The target was a DUF4279 domain-containing protein from Comamonas, possibly one domain of it: MQFDDDYPSCLETYATLRIFSEKLSAAEIAVALGLSATESFSRGDFFGSKGRIRRHSGWLLSTQGLVTSRDGRRHLAWLLDRLRNKAEGLESLRKSGADLDISCYYLSVGQGGPIMSSEQMLELGQLGLDVWWDVYFDSDI

The starting binder was a 115-residue nanobody: QVQLQESGGGLVQAGGSLRLSCAASGSYIRTYEATWYRQAPGKQREWVATMNRKGKTDYASSVEGRFTLSRDNAKNTVYLQMNSLKPEDTAVYYCNLERHALQYWGQGTQVTVSS

Modelled complex:
């Protein structure tokens, strides 16, 4: 696949596979999947807003700080390179009640959005992974 | 990598003011939820104030009306203006940024309010 790391409409982007569980720890998720998270947290940890605590564990595999590209397809490729042989593990986690998605942060220059390849969309679909886009525009920053 | 540096703490007499800063590098602070926590010796970490990504602020009742969050996107910094300080405000203050369940913490800045 060819990438455009200086993709014209993007100032910054990254992708994160997120797995949340009320039943499994982050360590148990890592074992089930055969992959280490880039970030994790435990049920009961403090997070973000209003003094909230985590009601579930989190296992996060994120391209933030690891993949330097303005092309969302390179970020998805990084994740897919690690996930394409993990379909059974992902399904086992879903059957255990875990919530899984890929969240994508995208900062647009003011107009335009991310591009996804048809091949990557097929592979994500075969892994059962929904993609969520959190899009910002330059005027908002 | 996203990095946070807190500053602006120090020793101040009761009734005084301090402004804490949380400067971010490696990403745009505008795209995060920003939260200040504090922890006094021997106590659990306590929520102080939060600014969501739309800029809406919310405060713990113990500080409402005395503390003000603000954000300067050009300087990539969140500020906590602390007025009418009381000895019970003495704590290490921590900045937290969160986006997509990913969290970043500063190392903390000490605020000491003497009577």
């Amino acid at each position: 696949m060819q990438f455009d790391d200086d993709y014209p409409s993007c100032l910054e982007t990254y992708a994160t596979l997120r797995i949340f569980s009320e039943k499994l720890s982050a360590a148990e998720i890592a074992v089930a999947l055969g992959l280490s998270a880039t970030e994790s947290f435990s049920r009961g940890d403090f997070f973000g807003s209003k003094g909230r605590i985590r009601r579930h564990s989190g296992w996060l595999l994120s391209t933030q700080g690891l993949v330097t590209s303005r092309d969302g397809r390179r970020h998805l490729a990084w994740l897919l390179d690690r996930l394409r042989n993990k379909a059974e593990g992902l399904e086992s986690l879903r059957k255990s009640g875990a919530d899984l998605d890929i969240s994508c942060y995208y900062l647009s220059v003011g107009q335009g959005g991310p591009i996804m390849s048809s091949e990557q969309m097929l592979e994500l679909g075969q892994l059962g992974l929904d993609v969520w886009w959190d899009v910002y525009f330059d005027s908002d920053i | 990598q996203v990095q946070l540096q807190e500053s602006g703490g120090g020793l101040v007499q009761a009734g005084g003011s301090l402004r804490l800063s949380c400067a971010a590098s490696g990403s745009y602070i505008r795209t995060y939820e920003a939260t200040w926590y504090r922890q006094a010796p021997g106590k659990q970490r306590e929520w102080v104030a939060t600014m969501n990504r739309k800029g809406k602020t919310d405060y713990a009742s113990s500080v409402e009306g005395r503390f003000t969050l603000s954000r300067d996107n050009a300087k990539n910094t969140v500020y906590l203006q602390m007025n009418s300080l009381k000895p019970e405000d003495t704590a290490v203050y921590y900045c937290n940024l969160e986006r997509h369940a990913l969290q970043y913490w500063g190392q903390g800045t000490q605020v000491t309010v003497s009577s």

The site spanned target strands bearing aromatic residues (Tyr14, Tyr105, Tyr136) and acidic ones (Glu12, Asp134), together with the loop around Ser49. Numbering is sequential along each chain rather than by antibody convention. All structures and binding outcomes here were computed, and none was measured.

## Candidate 1: H100D

H100D was predicted to impair binding. The binder's His100 had hydrogen-bonded to target Ser103 and Asp134 and rested against Tyr105 and Trp132. With aspartate, no reliable complex emerged, perhaps because a small acid lost that packing and repelled Asp134.

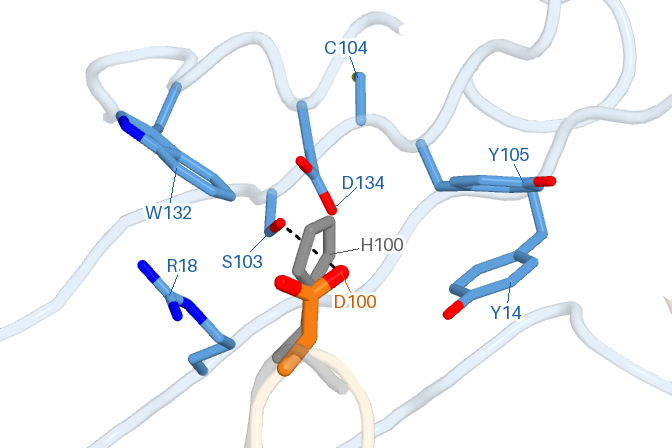
H100D near target Ser103, Tyr105, Trp132 and Asp134, with the old side chain gray, the new one orange and target residues blue. Here and below, any dashes link polar atoms that lie close in one sampled model; the description keeps to bonds found in a majority of the models.

## Candidate 2: K56D, H100Q, Q103S

Together, K56D, H100Q and Q103S were disfavored by the calculation. Binder Gln100 kept histidine's hydrogen bonds but lost its packing on target Cys104 and Trp132, suggesting that the ring mattered. Positions 56 and 103 made little contact before or after, though no swap could be singled out.

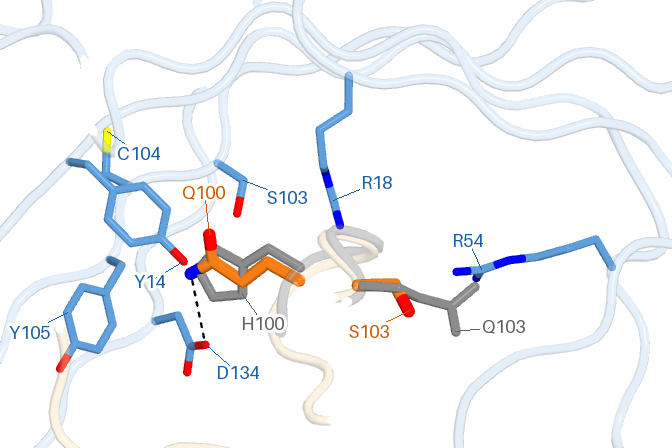
H100Q and Q103S with target Arg54, Ser103, Tyr105 and Asp134.

## Candidate 3: T31S, T35S

Combining T31S and T35S was predicted to diminish binding sharply. Binder Thr31 had packed against target Tyr105 and Tyr136, while Thr35 only grazed Gly48 and Ser49. Each swap removed a methyl group, and the model no longer settled on a placement.

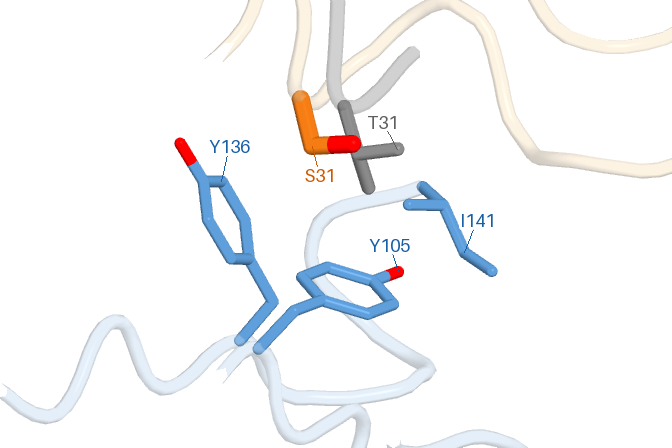
T31S beside target Tyr105, Tyr136 and Ile141.

## Candidate 4: R99G

R99G was predicted to be very harmful. The binder's Arg99 had hydrogen-bonded to target Tyr14 and lain against Tyr14 and Tyr105. Glycine offered no side chain for either role, which probably explained the lack of a dependable pose.

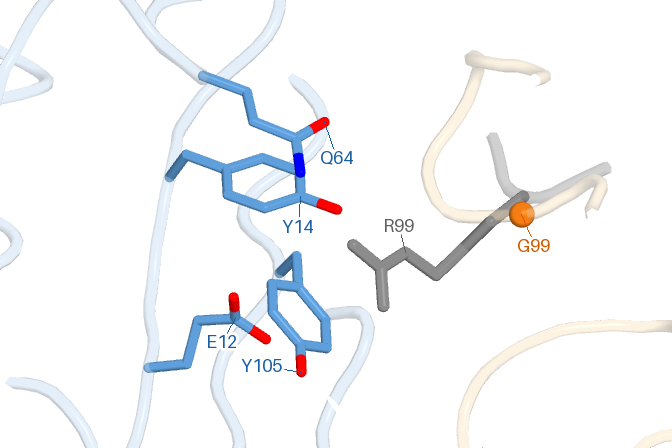
R99G near target Glu12, Tyr14 and Tyr105.

## Candidate 5: T50G

The calculation favored T50G, which became the current lead. Binder Thr50 had packed on target Ser49, which glycine merely brushed. Binder Glu33 now packed on Ser49 and hydrogen-bonded to its backbone, while Tyr37 gained contact with target Phe46. The smaller residue may have let this loop settle differently, although binder Asp58 lost its salt bridge to target Lys50.

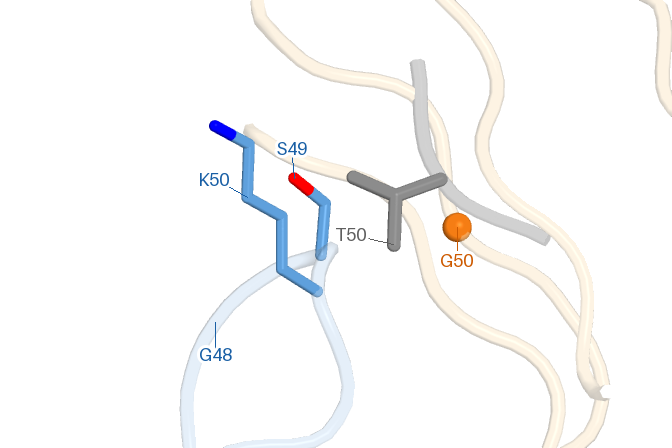
T50G beside target Gly48, Ser49 and Lys50.

## Candidate 6: G50Q, M51L, R99L

G50Q with M51L and R99L was predicted to impair binding severely, and yielded no credible complex. Binder positions 50 and 51 had scarcely reached target Ser49. Glutamine might have crowded that loop, and Leu99 could not reproduce arginine's hydrogen bond to target Tyr14, but these effects were not separable.

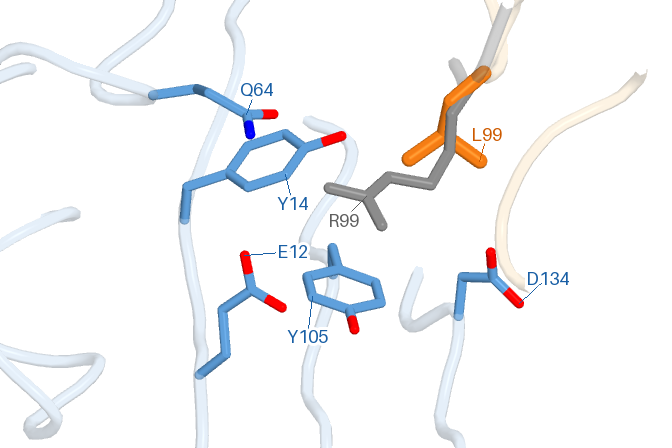
R99L laid onto the earlier design's pose, near target Tyr14, Tyr105 and Asp134.

## Candidate 7: A101G

A101G was predicted to be harmless but brought no gain, so the current lead stood. Binder Ala101 had packed on target Phe20 and Leu60, whereas glycine only skimmed Phe41, Arg54 and Leu60. The methyl group apparently contributed little.

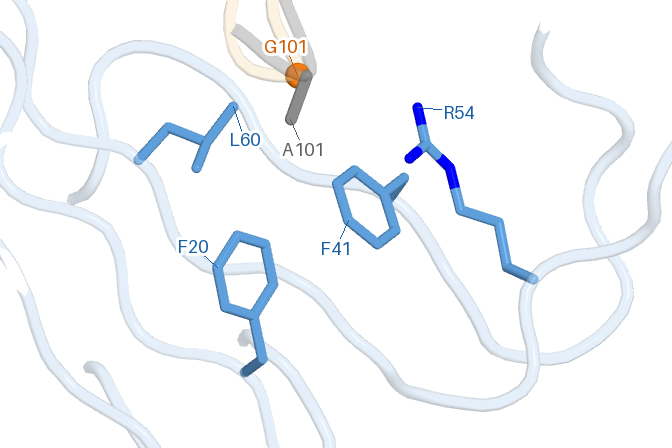
A101G among target Phe20, Phe41, Arg54 and Leu60.

## Candidate 8: S27D, E98W

The pair S27D and E98W was strongly disfavored, leaving the pose uncertain. Binder Ser27 had hydrogen-bonded to target Glu12, which aspartate might repel. Binder Glu98 had formed a salt bridge with target Arg54 and a hydrogen bond to the Gly48 backbone, and bulky, neutral tryptophan could not replace that charge. Either swap could have been responsible.

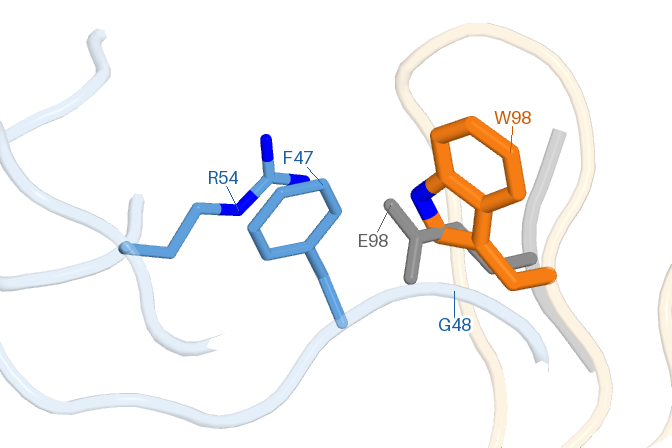
E98W near target Phe47, Gly48 and Arg54.

## Candidate 9: T31D

On its own, T31D was predicted to be highly harmful, and no convincing arrangement was found. Binder Thr31 had nestled against target Tyr105 and Tyr136, where a carboxylate would probably pack poorly and be costly to shield from water.

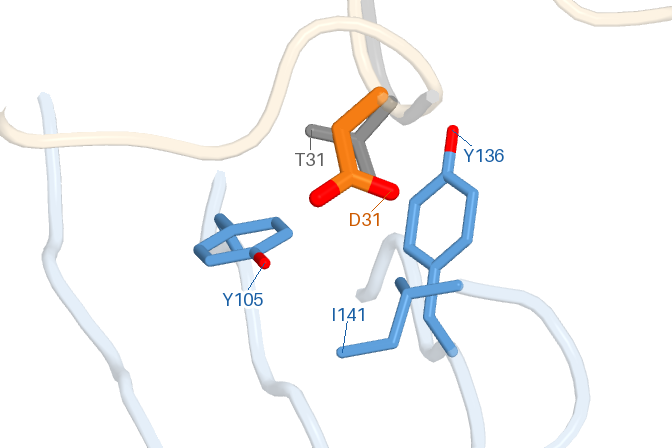
T31D laid onto the earlier design's pose, beside target Tyr105 and Tyr136.

## Candidate 10: Y28R

Y28R was predicted to boost binding and gave the next current lead. Like the tyrosine before it, binder Arg28 packed on target Leu107 and Ile141, but it added a salt bridge to Asp138. Binder Arg99 also gained one with target Glu12. Arginine's long stem and positive tip seemed to suit a hydrophobic patch edged with acid.

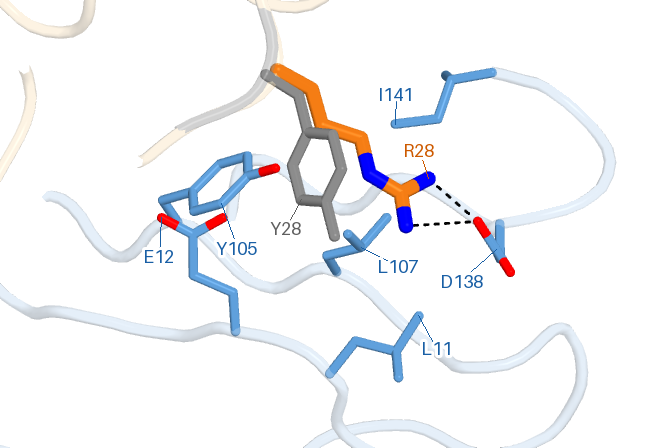
Y28R with target Leu107, Asp138 and Ile141.

## Candidate 11: S27T

S27T was predicted to diminish binding greatly. Both serine and threonine made only glancing contact with target Glu12. Elsewhere, binder Arg45 lost its packing on target Phe46, and Glu33 gained a hydrogen bond to Ser49. These modest shifts did not explain so large a drop.

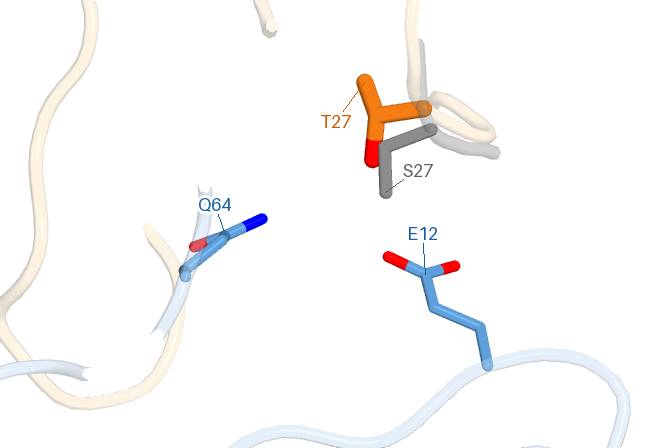
S27T near target Glu12 and Gln64.

## Candidate 12: S27T, Q103S

Pairing S27T with Q103S was also heavily disfavored. Binder Thr27 now hydrogen-bonded to target Gln64, but shortening binder Gln103 removed its bond to the target's Phe46 backbone. Binder Arg28 switched from target Asp138 to Glu12, and Arg53 lost its salt bridge to Asp134. Since S27T alone had fared very poorly, the part played by Q103S was unclear.

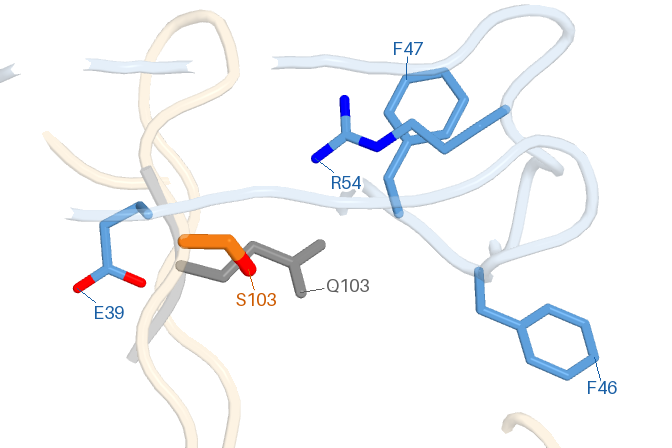
Q103S near target Glu39, Phe46 and Arg54.

## Candidate 13: T31V, M51L, R99I

The set T31V, M51L and R99I was predicted to be very harmful, with no trustworthy pose. Isoleucine could not supply binder Arg99's salt bridge to target Glu12 or its hydrogen bond to Tyr14. Val31 kept threonine's shape without its hydroxyl, and Met51 had been peripheral. Losing arginine was a plausible cause, though not an isolated one.

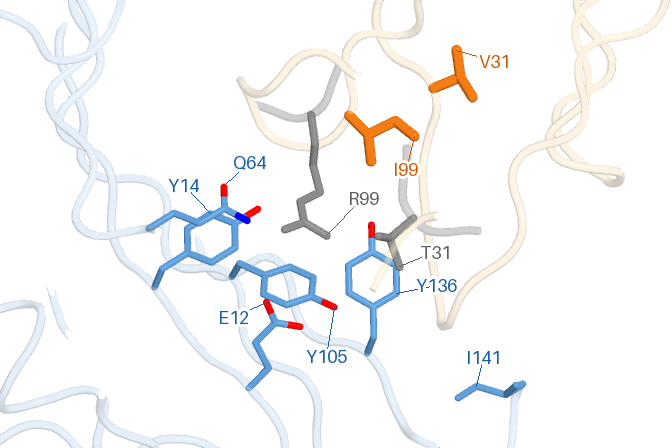
R99I and T31V with target Glu12, Tyr14, Tyr105 and Tyr136.

## Candidate 14: S27T, M51V, D58N

Together, S27T, M51V and D58N were predicted to improve binding, and all three entered the current lead. Binder Asp58 had only packed on target Lys50; asparagine kept that contact, packed on Ser49 and hydrogen-bonded to its backbone, as an amide donor can. Binder Thr27 and Val51 remained marginal. Asn58 was a plausible contributor, but no candidate tested it alone, and the effect of S27T evidently depended on context.

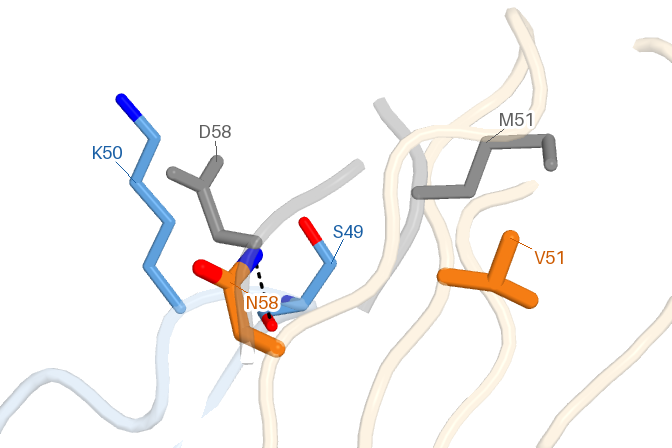
D58N and M51V beside target Ser49 and Lys50.

## Candidate 15: R30S, Y104V

R30S with Y104V was predicted to be helpful, and this candidate took over as the current lead. Binder Ser30 packed on target Ile141, as arginine had. Val104 gave up tyrosine's hydrogen bond and packing with target Gln64, but binder Tyr32 now bonded to Gln64 and Val2 packed on it. The smaller side chains may have let their neighbors fit better, though neither swap could be credited separately.

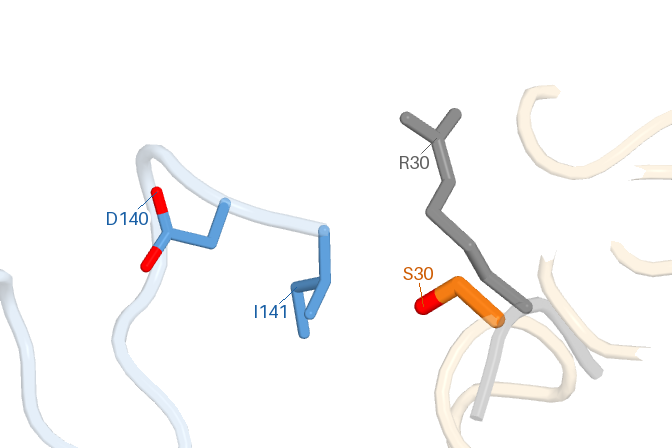
R30S near target Asp140 and Ile141.

## Candidate 16: Y32S

The calculation disfavored Y32S. Binder Tyr32 had hydrogen-bonded to target Gln64, whereas serine, probably too short, made no lasting contact. Binder Arg99 also lost its packing on target Tyr14, and new contacts elsewhere apparently did not compensate.

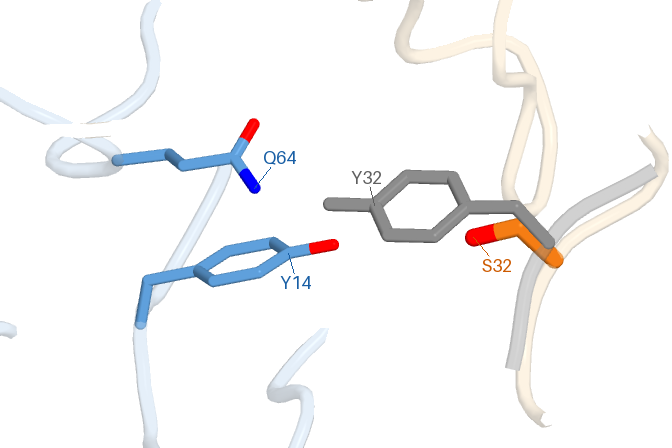
Y32S near target Tyr14 and Gln64.

## Candidate 17: G26L, N58K, L102I

G26L, N58K and L102I were jointly predicted to impair binding. Binder position 26 stayed at the fringe, while Lys58 bonded to the backbone of target Lys50 instead of Ser49, bringing like charges close. Binder Leu102 had packed on target Tyr14, Leu60, Ser62 and Gln64; isoleucine, branched nearer the backbone, kept only Leu60 and added Thr16. Either rearrangement might have contributed.

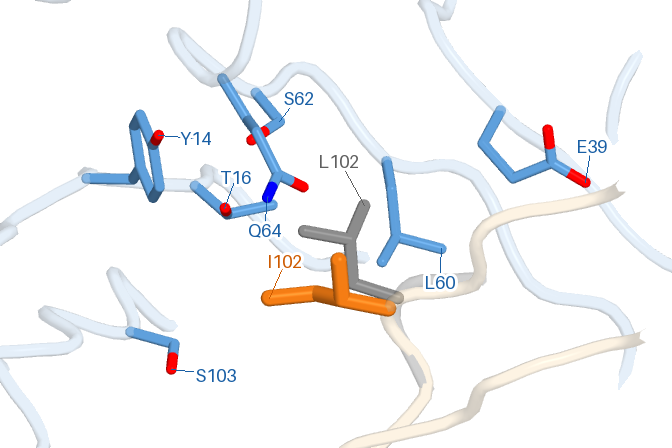
L102I among target Tyr14, Thr16, Leu60, Ser62 and Gln64.

## The final design and the target's preferences

Candidate 15 was the best overall, carrying S27T, Y28R, R30S, T50G, M51V, D58N and Y104V. It had a confidently modelled interface and was predicted to bind far better than the start.

Its sequence was: QVQLQESGGGLVQAGGSLRLSCAASGTRISTYEATWYRQAPGKQREWVAGVNRKGKTNYASSVEGRFTLSRDNAKNTVYLQMNSLKPEDTAVYYCNLERHALQVWGQGTQVTVSS

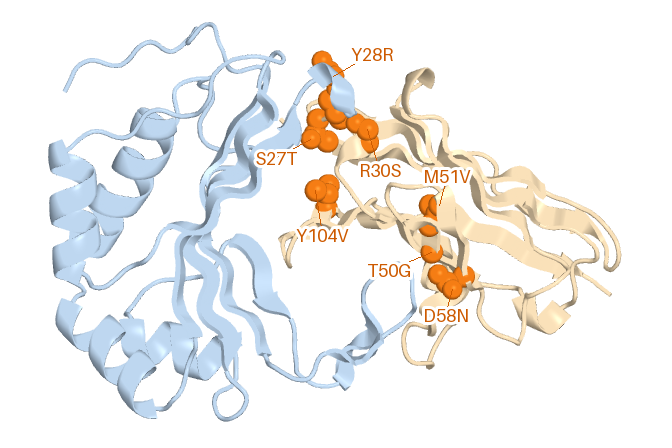
The final complex, with the target pale blue, the binder pale orange and side chains that differ from the start as orange spheres.

The predictions favored long, positive side chains where hydrophobic surface met acid: binder Arg99 against target Tyr14, Tyr105 and Asp134, and Arg28 against Leu107 and Asp138. They also favored keeping binder His100 by target Trp132, Thr31 by Tyr136 and Tyr32 within reach of Gln64. Binder Glu98, paired with target Arg54, and Leu102, packed on Tyr14 and Leu60, were retained too, although both were only changed alongside other residues.

Along the target's Ser49 loop, the calculation preferred glycine at binder position 50, with Glu33 and Asn58 bonding to the loop's backbone. Smaller residues at 30 and 104 were favored as a pair, and position 101 tolerated glycine. The clearest things to avoid, by these predictions, were aspartate at 31 or 100, removing Arg99 and shortening Tyr32, while threonine at 27 fared well only in the company of M51V and D58N.